This site on acetone carboxylase from Actinomycetota, shown as what may be a single domain, poses a problem of mixed chemistry. Small hydrophobic side chains lie among charged and polar groups on a helix and the adjoining loops and strand, so a binder must cover nonpolar surface while compensating the polar groups it takes out of water. All structures and binding effects described here are computed predictions, not measurements.

Target sequence: MSGDRGTDAVLCSAKGCRAPARWALVWNNPKLHTPDREKVWTACDEHREQLAHHLAVRSFLRRVDPLA

Starting antibody Fv: VH: QVQLQQSGPRLVRPSQTLSLTCAISGDSITSTVNLWSWIRQSPSRGLEWLGRTYYYSKFYNDYAVSVKSRITVNPDTSRNQFTLQLNSVTPEDTALYYCARLNVLSNTQAFDYWGQGTLVTVSS VL: QSALTQPASVSGSPGQSITISCTGTSSDIGGYGHVTWYQQHPDKAPKVLLYEVNKRPSGVSSRFSGSKSGNTASLTISGLQAEDQADYHCSSTLDDGRHVFGGGTKLTVL

Modelled complex:
């Protein structure tokens, strides 16, 4: 957290989590998005599984990529 | 290594209940990253997804509309397995039945491990 | 009967290219739906061949390619080989987590 003096760090998307994100969960909601639109949730190691699960059971999840 | 081992009877009479078991090794049925499905295959319909069970705080189920009134998928954590129950079968339920895993962290988002298949014949 | 429509059979000779179609609707292939192709050899379970329309898992030959236009997805096999003789299944997803499959295509290599 303190390593980035601004807001450069990408944080985990889980509610209330302030851990650095290490994963990108790429998703699309077909009721809201065109098929080519890619939305991204970010996740730390602790929340990667929870967030991926939520997207996957709705068939929104496309892939889980490590962040560079 | 993840393996799915199927068991159950191969002949069922019309109006009875088809019951199959899928035992999981190398993984846990309570893993929140896995969705556990039953899929069947017949010459006339090809592959047909029937339903699934998955765990997040508790077990949930989703079923295909075509079988929703007759199907139950039951997880069993103590034996690390899940079962298919299909009630009131007819000869149209004759098929090769598979259990399969979908891992939500996999890049493919597709069924990556399958059981060996069980050919079930519904006949009088 | 199947939710997605595939030709029942296709054939080709070694070295040729063939294409297998998979037609759905705007609710699956034409809209949101992921497109997955499975290869299935006799007496074996299906294996993922392509995912997300055109992406290959590690270990799958670049002879296999995929595309999508409107409500139709296509699998193309170039440089056809004897071991490509198998059944090929397409699948897609609906927005409520359900999966749908095509009827399958039997590829014969002559």
């Amino acid at each position: 957290m303190s390593g980035d003096r601004g807001t450069d760090a990408v944080l985990c998307s889980a509610k209330g989590c302030r851990a650095p994100a290490r994963w990108a969960l790429v998703w699309n909601n077909p009721k809201l998005h065109t098929p080519d639109r890619e939305k991204v949730w970010t996740a730390c190691d602790e929340h990667r599984e929870q967030l991926a699960h939520h997207l996957a059971v709705r068939s929104f999840l496309r892939r889980v990529d490590p962040l560079a | 290594q993840v393996q799915l081992q199927q068991s159950g009877p191969r002949l069922v009479r019309p109006s009875q209940t088809l019951s199959l078991t899928c035992a999981i090794s190398g993984d846990s049925i309570t893993s929140t990253v896995n969705l556990w499905s039953w899929i069947r295959q017949s010459p006339s319909r090809g592959l047909e997804w029937l339903g699934r069970t998955y765990y997040y705080s508790k077990f949930y189920n989703d079923y295909a509309v075509s079988v929703k009134s007759r199907i139950t998928v039951n997880p069993d954590t103590s034996r690390n397995q899940f079962t298919l129950q299909l009630n009131s079968v007819t000869p149209e339920d004759t098929a090769l039945y598979y259990c399969a895993r979908l891992n939500v962290l996999s890049n493919t988002q597709a069924f990556d491990y399958w059981g060996q298949g069980t050919l079930v014949t519904v006949s009088s | 009967q199947s939710a997605l429509t595939q030709p029942a059979s296709v054939s080709g000779s070694p070295g040729q290219s063939i294409t297998i179609s998979c037609t759905g609707t705007s609710s699956d292939i034409g809209g949101y739906g992921h497109v997955t192709w499975y290869q299935q050899h006799p007496d074996k379970a299906p294996k993922v061949l392509l995912y997300e329309v055109n992406k290959r898992p590690s270990g799958v030959s670049s002879r296999f390619s995929g595309s999508k236009s409107g409500n139709t997805a296509s699998l193309t096999i170039s440089g056809l080989q004897a071991e490509d003789q198998a059944d090929y299944h397409c699948s897609s997803t609906l927005d409520d987590g359900r999966h749908v499959f095509g009827g399958g295509t039997k590829l014969t290599v002559l």

Binder residues carry the prefix H: for the heavy chain or L: for the light chain, and unprefixed residues belong to the target. Numbering runs sequentially along each chain. Each design adds an edit to the baseline, the best variant up to that point, and is compared with it.

Design 1 makes H:Arg52Phe in CDR-H2, where the arginine hydrogen-bonds to the backbone of Val57. It ranks far lower, and no reliable binding pose emerges. Phenylalanine cannot donate that hydrogen bond, which probably helps locate the loop on the target helix.

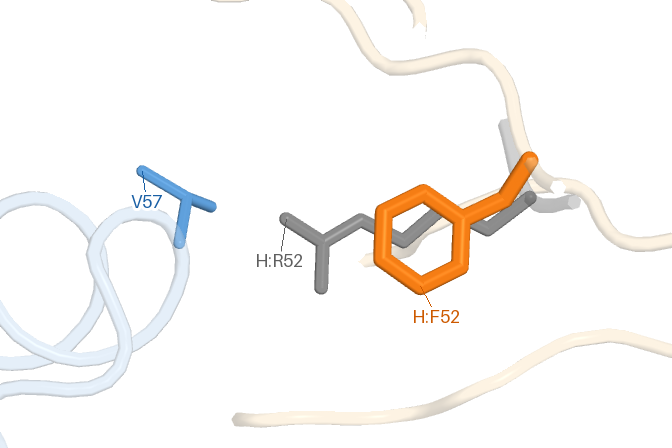
H:Arg52Phe beside Val57, with the old side chain in gray, the new one in orange and the target residue in blue. Here and below, any dashes link polar atoms that lie close in one sampled model; the text counts only contacts that most of the models share.

Design 2 makes L:Gly31Ala in CDR-L1, at a glycine that grazes Pro35. The modelled interface improves, and the edit enters the baseline. Alanine lightly touches both Pro30 and Pro35, so its methyl group may suit these nonpolar rings or may steady the binder loop.

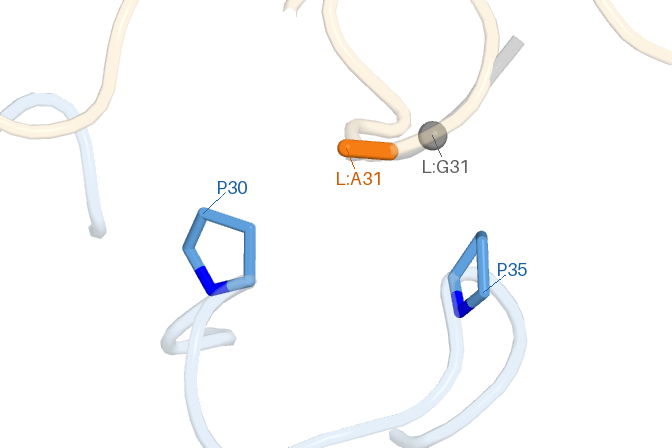
L:Gly31Ala with Pro30 and Pro35.

In design 3, H:Tyr56Asp replaces a CDR-H2 tyrosine that hydrogen-bonds to Gln50 and lies against Gln50, His53 and His54. The design ranks lower. Aspartate keeps only the His53 contact, probably being too short to cover this helical face. Elsewhere, L:Tyr32 loses the baseline's hydrogen bonds to the backbone of Ser59 and Phe60, and L:Thr93 leaves Ser59.

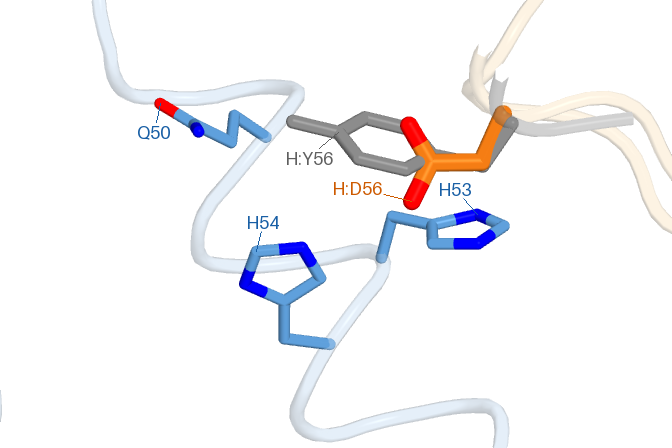
H:Tyr56Asp with Gln50, His53 and His54.

Design 4, H:Tyr55Trp, alters the neighboring tyrosine, which only brushes His53. The modelled interface deteriorates. Tryptophan touches His53 just as lightly, and the same light-chain contacts disappear as in design 3. The larger ring may disturb the binder's fit without adding useful packing.

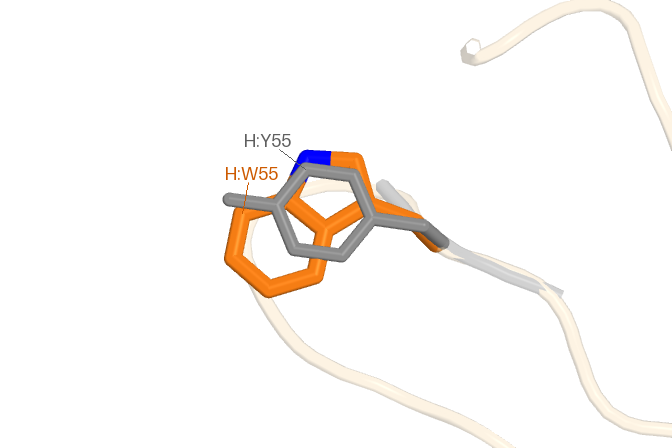
The H:Tyr55Trp edit, with no target residue near enough to draw.

Design 5 applies L:Ala31Leu to the alanine that skims Pro30 and Pro35, and it ranks lower. Leucine does pack against Pro30, but the adjacent L:Tyr32 loses its packing with Ser59 and its bonds to the backbone of Ser59 and Phe60. This position seems to have room for a methyl group, whereas more bulk unsettles its neighbor.

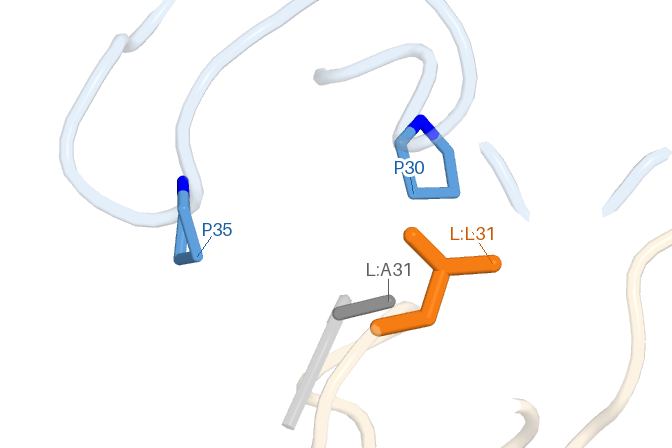
L:Ala31Leu with Pro30 and Pro35.

In design 6, L:Leu94Gly removes the side chain of a CDR-L3 residue whose backbone hydrogen-bonds to Ser59. The ranking is essentially unchanged, and leucine is kept. Glycine has no persistent target contact, and the salt bridge between L:Asp95 and Lys31 also goes, suggesting that neither interaction is decisive.

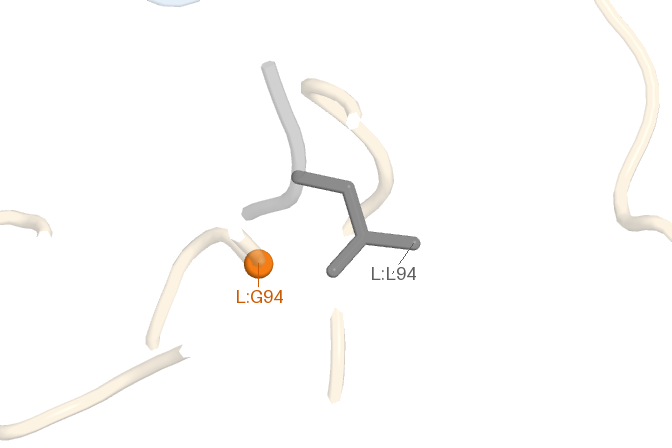
The L:Leu94Gly edit, with no target residue within drawing range.

Design 7 introduces H:Gln109Ile in CDR-H3, where glutamine rests against Leu61. The modelled interface deteriorates sharply. Isoleucine makes only glancing contact with Leu61, Arg62 and Arg63, and L:Tyr32 loses its bonds to the target backbone. A branched, nonpolar side chain probably lacks the reach and polar tip that suit this stretch.

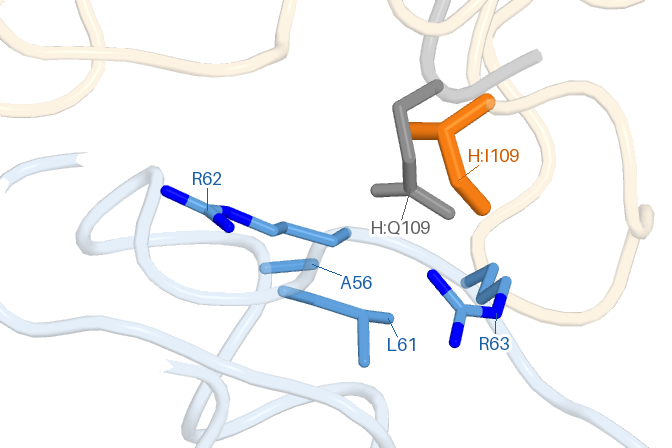
H:Gln109Ile with Ala56, Leu61, Arg62 and Arg63.

Design 8, H:Tyr55Arg, returns to the tyrosine at the fringe of His53. It ranks far lower, and the binder cannot be placed with confidence. So slight an original contact does not explain the drop. Together with the tryptophan result, it suggests that tyrosine may support the shape of CDR-H2.

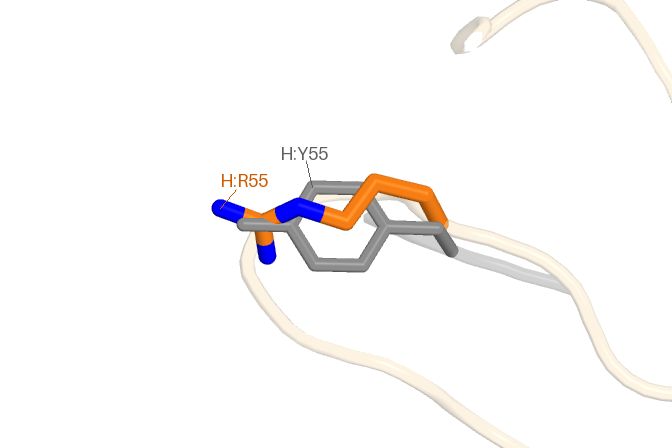
The H:Tyr55Arg edit, with no target residue close enough to show.

Design 9 makes L:Arg98Tyr at a CDR-L3 position with no lasting target contact. It ranks about level with the baseline and is not carried forward. Tyrosine grazes Ser59, while H:Leu35 gains packing with Val57 and L:Ala31 with Pro30. These gains may offset the loss of the L:Tyr32 hydrogen bonds and of the contact between L:Thr93 and Ser59.

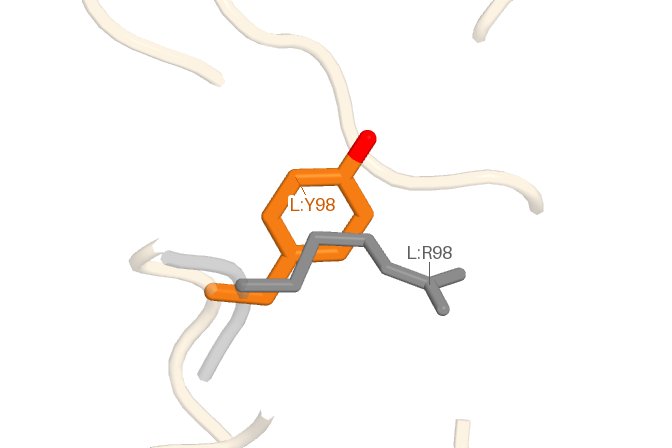
The L:Arg98Tyr edit, with no target residue near enough to draw.

In design 10, H:Tyr54Phe removes the hydroxyl from a CDR-H2 ring lying against His53 and Val57. The modelled interface deteriorates. Phenylalanine keeps that packing, L:Ala31 settles against Pro30, and L:Lys55 is no longer near the like-charged Arg63, so the contacts do not account for the result. The hydroxyl may have an indirect polar role.

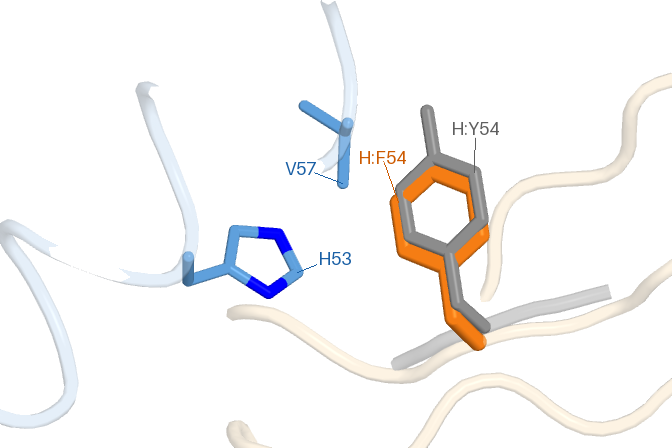
H:Tyr54Phe with His53 and Val57.

Design 11 places H:Thr108Pro in CDR-H3, where threonine makes no consistent contact with the target. It ranks higher and becomes the baseline. Proline lies against Leu61, Arg62 and Arg63, H:Gln109 gains a hydrogen bond to the backbone of Arg62, L:His34 gains one to that of Ser59, and L:Lys55 meets Arg63. The ring probably supplies nonpolar surface while restraining the loop beside the strand. This apparently outweighs the lost hydrogen bonds from H:Tyr56 to Gln50 and from L:Tyr32 to Ser59 and Phe60.

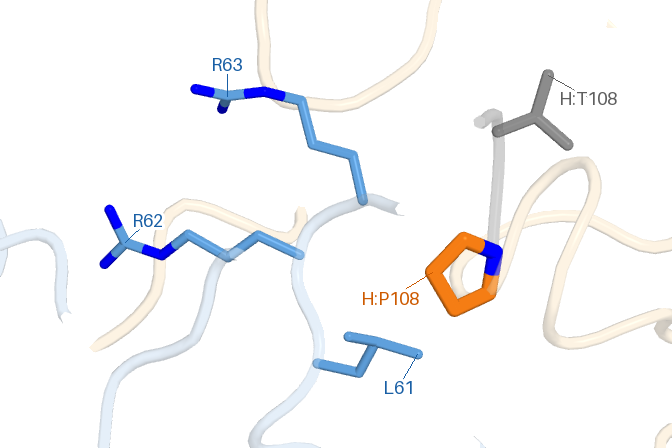
H:Thr108Pro with Leu61, Arg62 and Arg63, the old binder superimposed on the new pose.

Design 12 makes L:Asp96Gly in CDR-L3, where aspartate lightly touches Val57 and Ser59. The modelled interface improves, and the edit is retained. Glycine brushes Val57, Arg58 and Ser59, while L:His34 exchanges its Ser59 bond for packing with Arg62, and L:Lys55 stops packing against Arg63. The contacts give no clear cause, but glycine may relieve backbone strain or avoid the cost of partly burying an unpaired carboxylate.

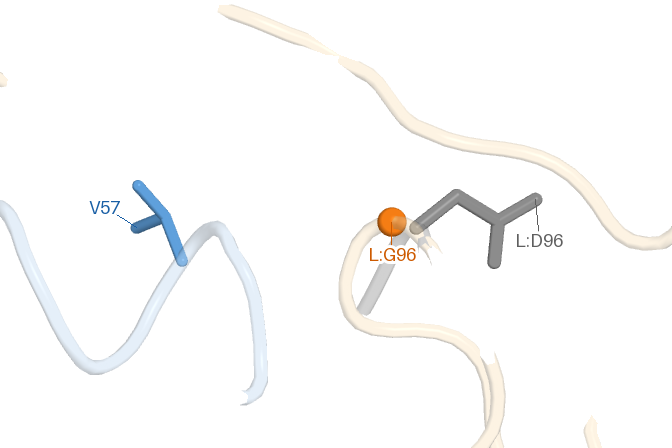
L:Asp96Gly beside Val57.

In design 13, H:Gln109Val replaces a glutamine that now hydrogen-bonds to the backbone of Leu61 and Arg62. The result ranks lower. Valine only skims Arg62 and Arg63, and H:Pro108 loses Leu61, although L:Glu52 gains contact with Arg62. Like isoleucine, valine has no side-chain group to pair with the target backbone, a likely reason for the decline.

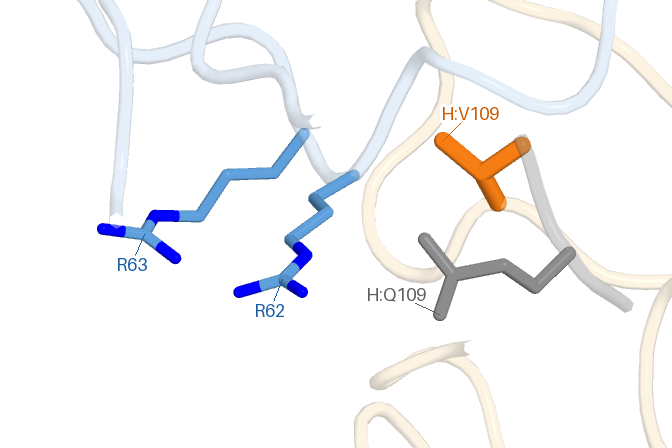
H:Gln109Val with Arg62 and Arg63, the old binder superimposed on the new pose.

Design 14, H:Val104Asn, changes a CDR-H3 valine seated against Ala52 and Ala56. The ranking falls far below the baseline, with no dependable pose for the complex. The alanine methyl groups form a nonpolar patch, where an amide would probably shed water without finding hydrogen-bond partners.

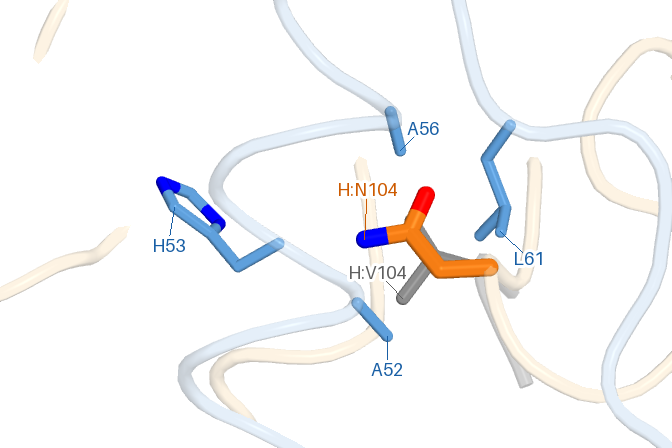
H:Val104Asn with Ala52, His53, Ala56 and Leu61.

Design 15 makes H:Leu105Phe at the adjacent leucine, which leans on Arg48. The modelled interface deteriorates. Phenylalanine reaches Arg48, Glu49, Ala52 and Val64, and the light chain adds contacts with Ser59 and Arg62, but H:Val104 loses Ala52 and H:Pro108 loses Leu61. The ring seems to win its wider footprint at the expense of better-placed neighbors.

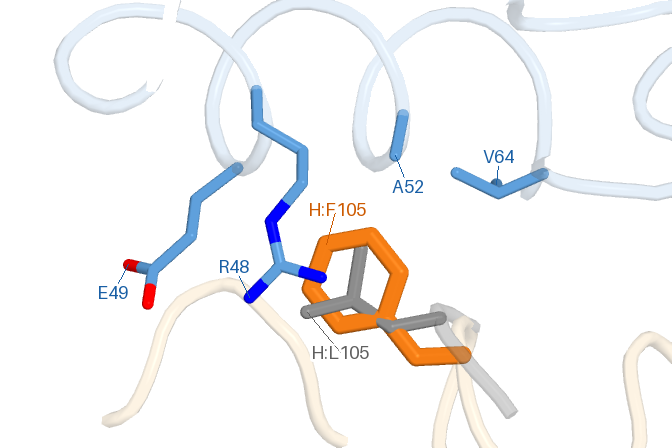
H:Leu105Phe with Arg48, Glu49, Ala52 and Val64.

In design 16, H:Gln109Tyr replaces the amide bonded to the backbone of Leu61 and Arg62. This design ranks lower. Tyrosine packs against Ala56, Ser59 and Leu61 and keeps a bond to the Leu61 backbone, but not to Arg62. H:Pro108 also loses Leu61, and L:Glu52 parts from both its salt-bridge partner Arg63 and the like-charged Glu38. Across the variants tried here, glutamine appears best able to reach the backbone without crowding its surroundings.

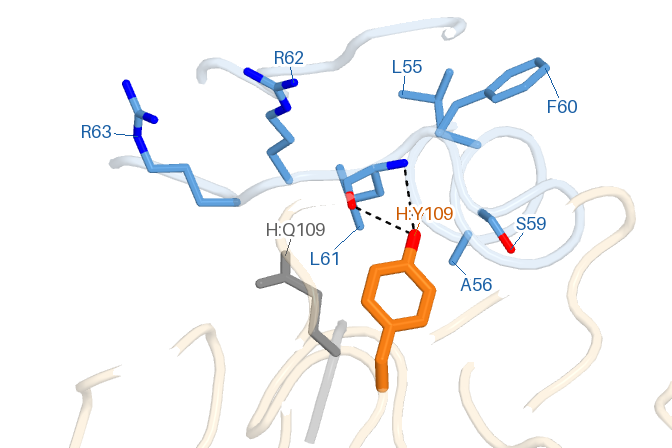
H:Gln109Tyr with nearby target residues, including Ala56, Ser59, Leu61 and Arg62.

Design 17 makes H:Leu35Met in CDR-H1, where leucine just reaches Val57. The modelled interface holds about steady, and the baseline stands. Methionine packs more fully against Val57, but the added contact seems to bring little net benefit.

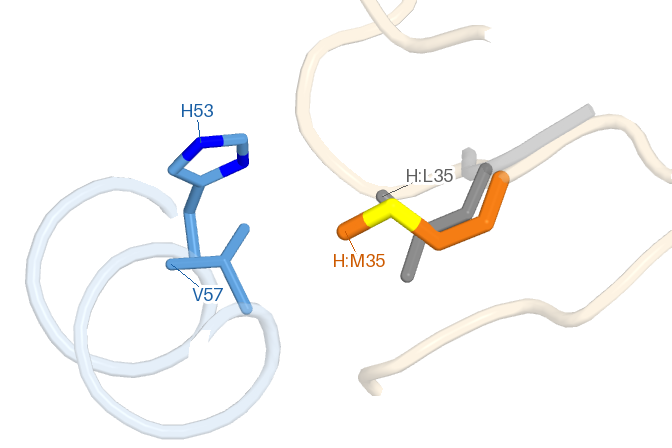
H:Leu35Met with His53 and Val57.

The best variant overall is design 12, which combines L:Gly31Ala, H:Thr108Pro and L:Asp96Gly. It ranks far higher than the starting Fv, and its interface is predicted with moderate confidence.

Its sequence: VH: QVQLQQSGPRLVRPSQTLSLTCAISGDSITSTVNLWSWIRQSPSRGLEWLGRTYYYSKFYNDYAVSVKSRITVNPDTSRNQFTLQLNSVTPEDTALYYCARLNVLSNPQAFDYWGQGTLVTVSS VL: QSALTQPASVSGSPGQSITISCTGTSSDIGAYGHVTWYQQHPDKAPKVLLYEVNKRPSGVSSRFSGSKSGNTASLTISGLQAEDQADYHCSSTLDGGRHVFGGGTKLTVL

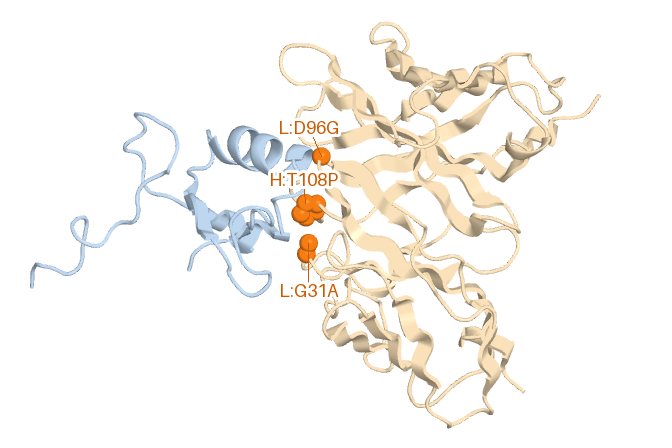
The whole final complex, with the target in pale blue, the binder in pale orange and side chains that differ from the start as orange spheres.

Against this target, the predictions favor a heavy chain that engages both the helix and the following loop and strand. On the helix, they favor arginine at H:52 to bond to the Val57 backbone, tyrosines at H:54 and H:56 against His53, a compact hydrophobic residue at H:104 over Ala52 and Ala56, and leucine rather than phenylalanine at H:105. Along Leu61 to Arg63, they favor proline at H:108 for packing and glutamine at H:109 for hydrogen bonds to the backbone. In the light chain, small residues are preferred at L:31 (alanine) and L:96 (glycine), while the edits tried at L:94, L:98 and H:35 matter little. The predictions disfavor an amide on the alanine patch, branched or aromatic replacements for H:Gln109, exchanging even the lightly engaged H:Tyr55, and extra bulk that gains contacts at a neighbor's expense.